Designing an antibody Fv against a Pokkaliibacter DUF6916 protein

The target is a DUF6916 family protein from Pokkaliibacter, or possibly one domain of it: MTIPVDLSIVSHEDFHKVLGNTFVVENTGIECTLTSVSARKPHPDLPRTPFSLTFTSNSKAILPQGTYHLINPDLPDLSIFIVPIKEEQTGIVYQAVFN

The site spans several strands, neighboring loops and a short stretch of helix. The starting antibody Fv is: VH: DVQLQESGPSLVKPSQTLSLTCSVTGDSVTSDEWSWIRKFPGNRLEYMGYVDLDGDTYYNPSLKSRISITRDTSKNQYYLDLNSVTTEDTATYYCANGNGQYWGQGTLVTVSA VL: DIVLTQSPATLSVTPGNSVSLSCRASQSIYNGLHWYQQKSHESPRLLIKFTNKLESGIPSRFSGSGSGTDFTLSINSVETEDFGMYFCQQLFDDPYTFGGGTKLEIK

Numbering runs sequentially along each chain rather than by an antibody scheme. Initially, acidic heavy-chain residues pair with target K86 and R40, while light-chain aromatic rings lie against target H16, K17 and L19. All structures and binding changes here are computational predictions, not measurements. Each round modifies the baseline, the best design so far.

Round 1. The light chain changes Y to V at position 30, N to T at position 31 and F to Y at position 92. The predicted effect is strongly negative. The original rings at 30 and 92 rest against target K17 and H16, respectively. The variant cannot be placed reliably, and no single change can be blamed.

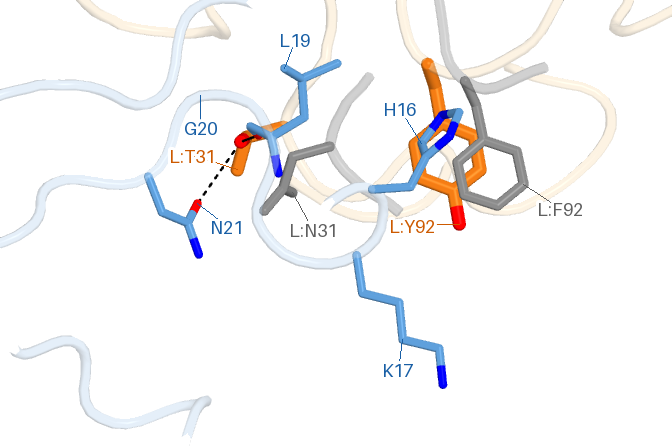
Light-chain F to Y at 92 and N to T at 31 near target H16, K17 and N21, with old side chains gray, new ones orange and target residues blue. Dashes in these pictures mark polar contacts in a single prediction; the text goes by what most predictions agree on, which may be fewer bonds.

Round 2. Heavy-chain L to V at position 53 and Y to S at position 58 join light-chain Y to W at position 30. This is expected to reduce affinity sharply. Serine probably cannot reach the target A39 and R40 backbone as heavy-chain Y58 does, but the new arrangement is uncertain.

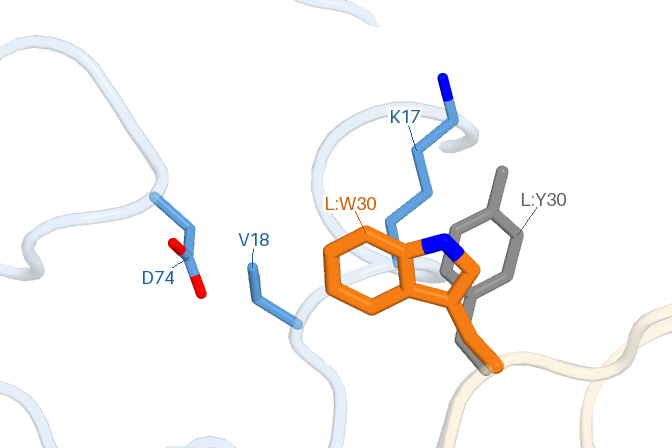
Light-chain Y to W at 30, overlaid on the baseline pose, near target K17, V18 and D74.

Round 3. Light-chain F to L at position 92, in CDR-L3, is predicted to diminish binding. Leucine still sits against target H16 but lacks the backbone hydrogen bond to it. Elsewhere, light-chain N31 gains a hydrogen bond to target L19, and heavy-chain Y58 loses one to target R40. A flat ring may suit the histidine better than a branched side chain.

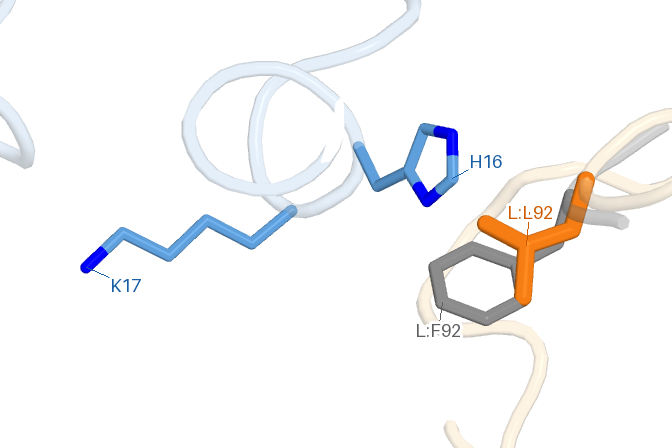
Light-chain F to L at 92 beside target H16 and K17.

Round 4. For heavy-chain E to Y at position 33, in CDR-H1, the predicted effect is very negative. Glutamate only grazes target S36 and S38, and the tyrosine variant has no dependable pose, so the contacts leave this unexplained.

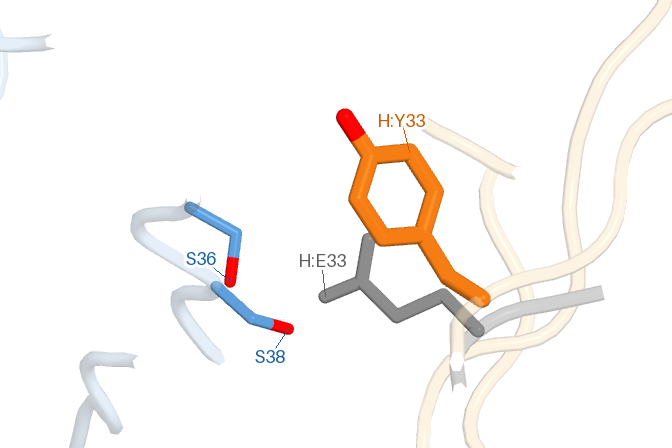
Heavy-chain E to Y at 33 beside target S36 and S38.

Round 5. Light-chain Y to Q at position 30, in CDR-L1, comes out far behind in the prediction. Tyrosine offers target K17 a broad surface that flexible, polar glutamine probably cannot replace, and no convincing complex emerges.

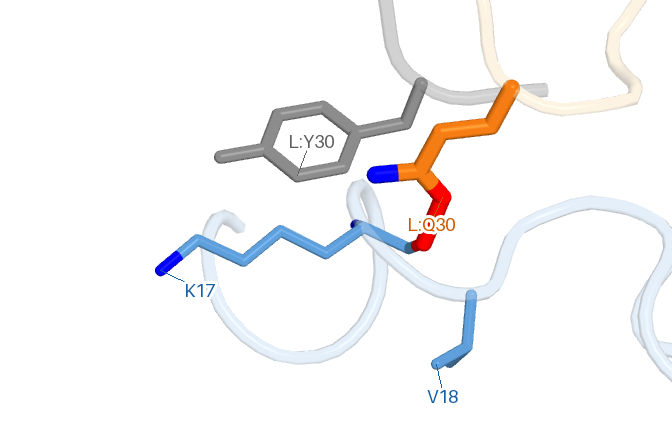
Light-chain Y to Q at 30 near target K17 and V18.

Round 6. Heavy-chain D to Y at position 32, with light-chain F to L at position 92 and Y to I at position 96, is predicted to diminish binding greatly. The pose becomes unreliable. Removing the aspartate's salt bridge to target K86 may add to the cost of leucine seen in round 3.

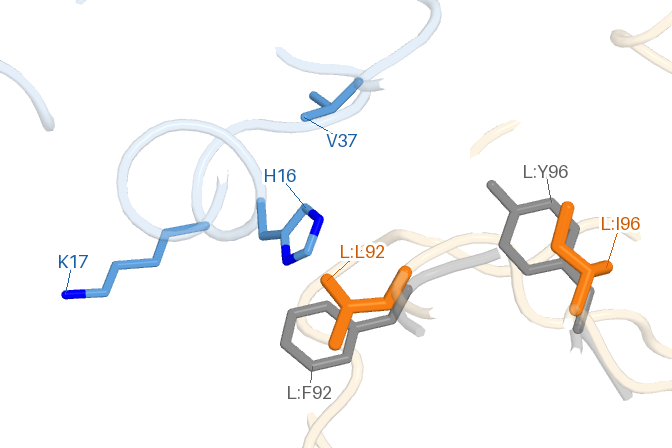
Light-chain F to L at 92 and Y to I at 96 near target H16, K17 and V37.

Round 7. The light chain takes Y to D at position 30, G to Y at position 32 and F to N at position 92. This is expected to reduce affinity severely. The rings facing target K17 and H16 both disappear, while bulk arrives where glycine has no lasting contact. The variant's placement is unresolved.

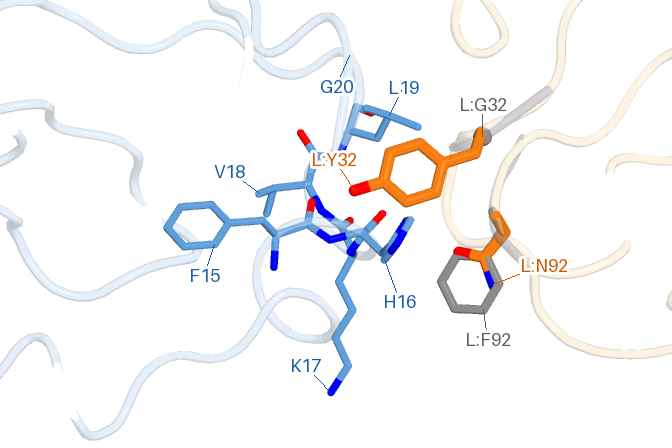
Light-chain G to Y at 32 and F to N at 92, overlaid on the baseline pose, near target H16, K17 and L19.

Round 8. Heavy-chain E to F at position 33 comes out about level in the prediction and is not kept. The ring settles against target S36 and heavy-chain N99 gains a hydrogen bond to target T35, perhaps offsetting the bonds heavy-chain Y58 loses to target A39 and R40. Why tyrosine fares so much worse here is unclear.

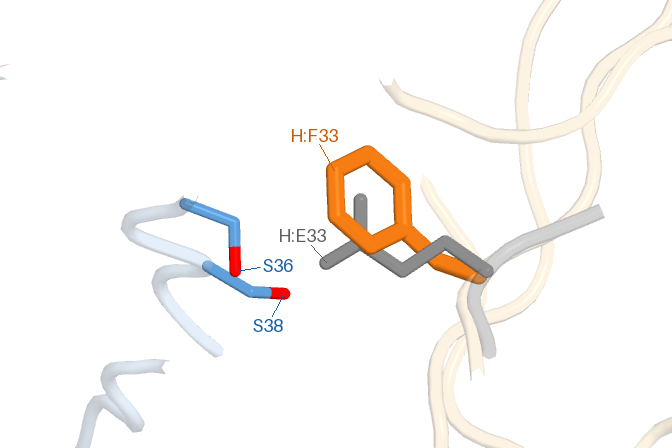
Heavy-chain E to F at 33 beside target S36 and S38.

Round 9. Heavy-chain Y to S at position 50 accompanies light-chain Y to D at position 30 and N to L at position 31. The set falls far behind in the prediction, without a trustworthy pose. Of the replaced residues, only light-chain Y30 makes substantial contact, with target K17, so its loss is a plausible cause.

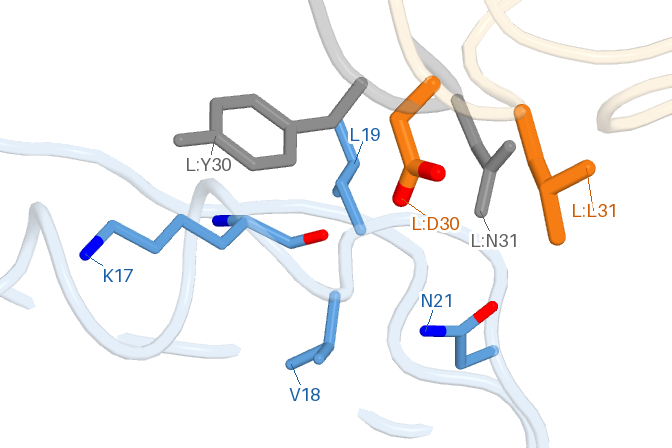
Light-chain Y to D at 30 and N to L at 31 near target K17, L19 and N21.

Round 10. Light-chain Y to M at position 30 has a strongly negative predicted effect. No reliable complex forms in the model, suggesting that hydrophobicity alone cannot replace the tyrosine against target K17.

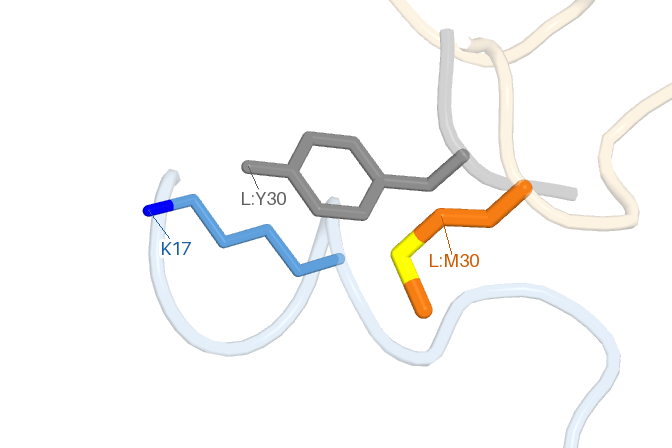
Light-chain Y to M at 30 beside target K17.

Round 11. Light-chain Y to F at position 30 is predicted to diminish binding steeply. The ring that meets target K17 remains, yet the pose becomes uncertain. The hydroxyl appears to matter, although the contacts do not show why.

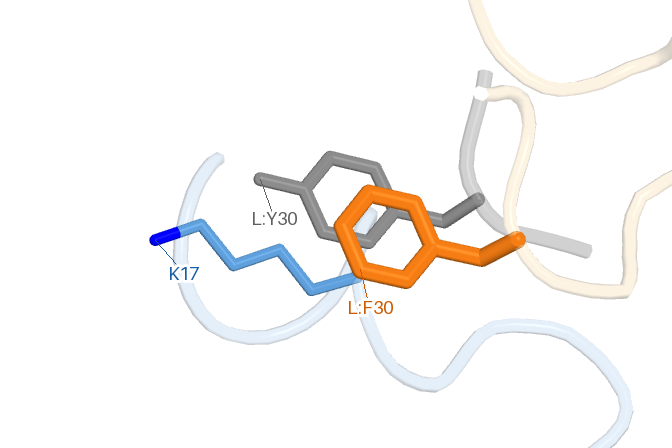
Light-chain Y to F at 30 beside target K17.

Round 12. Heavy-chain S to T at position 31 and Y to D at position 58, plus light-chain F to Y at position 92, are expected to enhance affinity. All three enter the baseline. Threonine, with its extra methyl, presses against target K86 where serine makes a backbone hydrogen bond. Aspartate gives up the contacts with target A39 and R40, though its charge may suit that basic region. The new tyrosine stays against target H16, without the backbone bond in this model. No change can be credited individually.

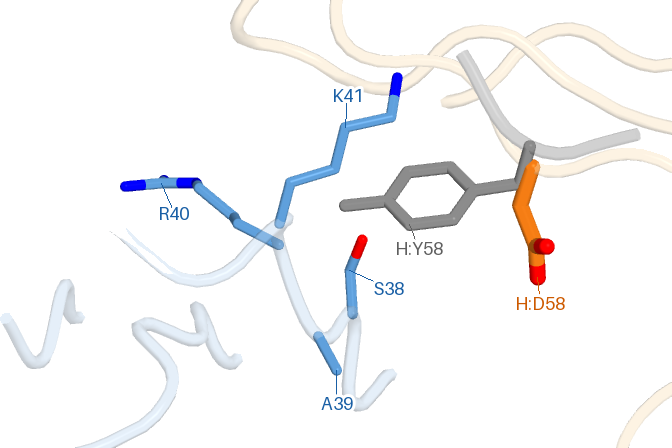
Heavy-chain Y to D at 58 near target A39, R40 and K41.

Round 13. Light-chain Y to V at position 30 comes out behind the new baseline in the prediction. Valine merely brushes target K17 and L19, apparently too short to supply the tyrosine's packing.

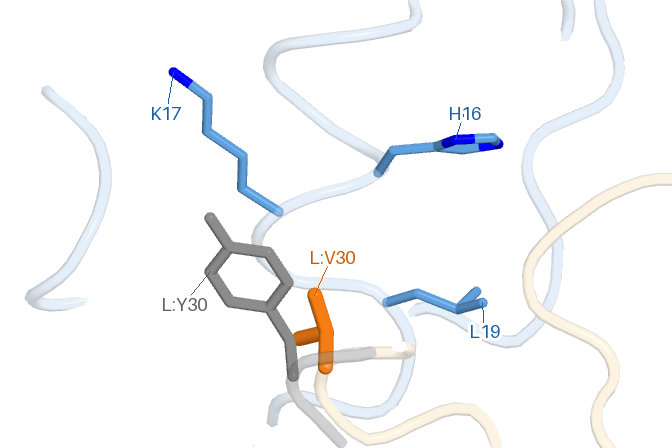
Light-chain Y to V at 30 near target H16, K17 and L19.

Round 14. Heavy-chain Y to H at position 50, with light-chain N to K at position 31 and D to E at position 93, is predicted to boost binding and is carried forward. None of the new side chains engages the target firmly, and lysine forfeits asparagine's hydrogen bond to target N21. The benefit may be indirect: heavy-chain L53 now lies against target T54, heavy-chain N99 bonds to the target T35 backbone, and heavy-chain E33 replaces heavy-chain D52 as the partner of target S38.

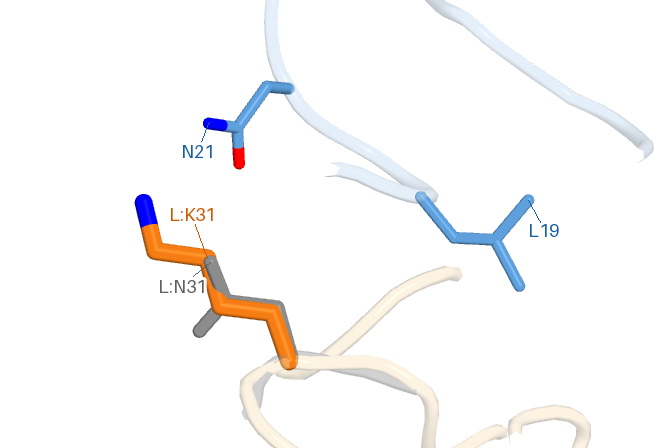
Light-chain N to K at 31 beside target L19 and N21.

Round 15. For light-chain Y to R at position 96, the predicted effect is positive, and arginine joins the baseline. Tyrosine skims target V37, whereas arginine has no persistent target contact, and heavy-chain E33 loses its bond to target S38. These contacts do not explain the gain.

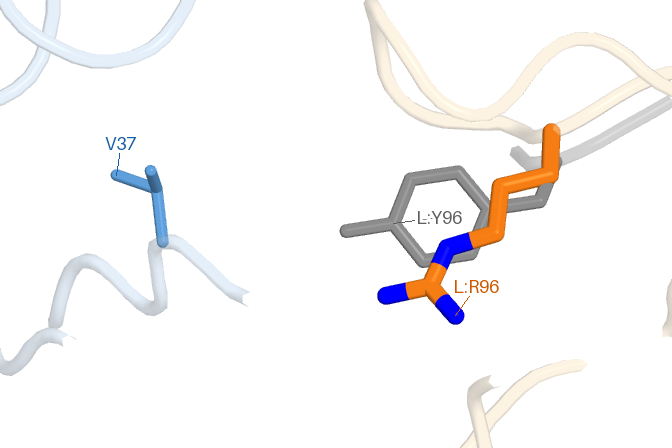
Light-chain Y to R at 96 near target V37.

Round 16. Light-chain Y to V at position 30, on this baseline, is expected to reduce affinity greatly. Contact with target K17 again dwindles. Heavy-chain T31 also loses a backbone hydrogen bond to target K86 that the baseline has regained, and light-chain F50 loses its packing against target T33, suggesting a wider disturbance.

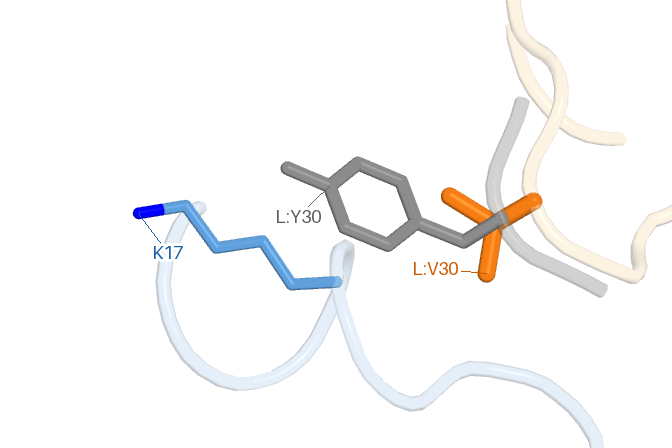
Light-chain Y to V at 30 beside target K17.

Round 17. The heavy chain changes T to S at position 31, D to N at position 54 and Q to R at position 101. The predicted effect is negative. Serine keeps the backbone bond to target K86 but not the packing, neutral asparagine loses the salt bridge to target R40, and arginine finds no stable partner. Contacts with target T54 and T35 also lapse, and any of these losses could contribute.

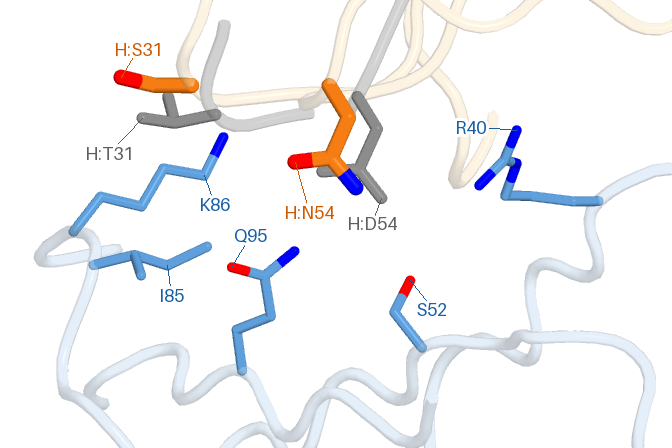
Heavy-chain D to N at 54 and T to S at 31 near target R40, K86 and Q95.

Round 18. Heavy-chain D to Q at position 32 and L to S at position 53, with light-chain Y to N at position 92, come out far behind in the prediction. No pose is dependable. Glutamine removes a like-charge pairing with target E88 but also the salt bridge to target K86, while the smaller polar residues probably sacrifice packing against target T54 and H16.

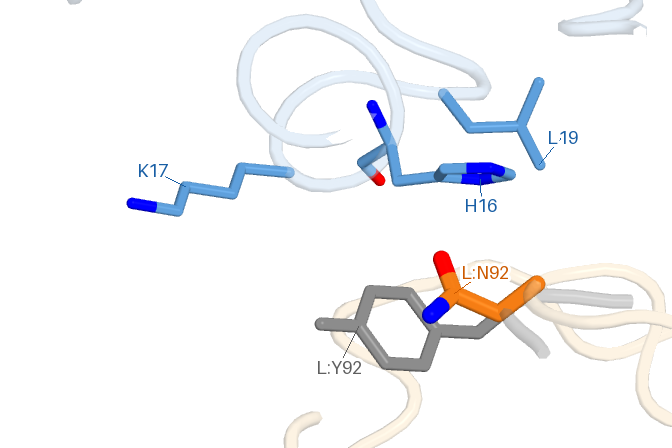
Light-chain Y to N at 92 near target H16, K17 and L19.

The best design is the baseline from round 15, which comes out far ahead of the start in the prediction and has a confidently modelled interface. Its new residues are heavy-chain T31, H50 and D58 and light-chain K31, Y92, E93 and R96: VH: DVQLQESGPSLVKPSQTLSLTCSVTGDSVTTDEWSWIRKFPGNRLEYMGHVDLDGDTDYNPSLKSRISITRDTSKNQYYLDLNSVTTEDTATYYCANGNGQYWGQGTLVTVSA VL: DIVLTQSPATLSVTPGNSVSLSCRASQSIYKGLHWYQQKSHESPRLLIKFTNKLESGIPSRFSGSGSGTDFTLSINSVETEDFGMYFCQQLYEDPRTFGGGTKLEIK

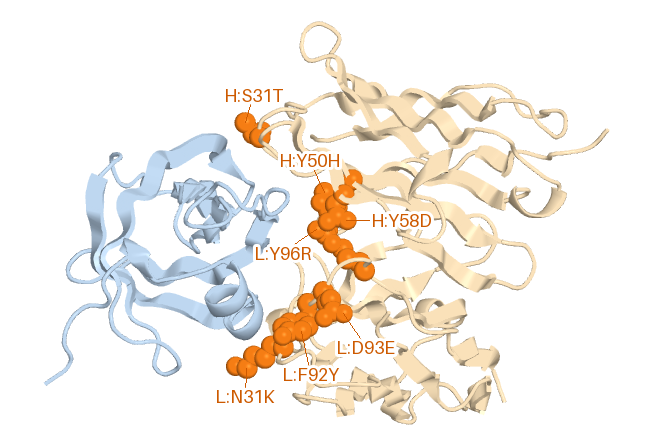
The final complex, with the target pale blue, the antibody pale orange and side chains that differ from the start as orange spheres.

Against this target, the predictions favor acidic heavy-chain loops: D27 and D32 pair with target K86, and D54 and D56 with target R40. Heavy-chain T31 and L53 add nonpolar contact with target K86 and T54, while heavy-chain T57 and N99 hydrogen-bond to target K41 and T35.

On the light chain, they favor aromatic surfaces: tyrosine specifically at position 30 against target K17, a ring at 92 against target H16, and F50 across target L19, G20, T33 and T35. Light-chain K53 adds a hydrogen bond to target T22, though neither it nor F50 is varied here. The predictions argue against replacing light-chain Y30, even with phenylalanine, dropping the ring at light-chain 92, or putting tyrosine at heavy-chain 33. Neutralizing heavy-chain D32 or D54 also looks unfavorable, although that evidence comes only from combined changes.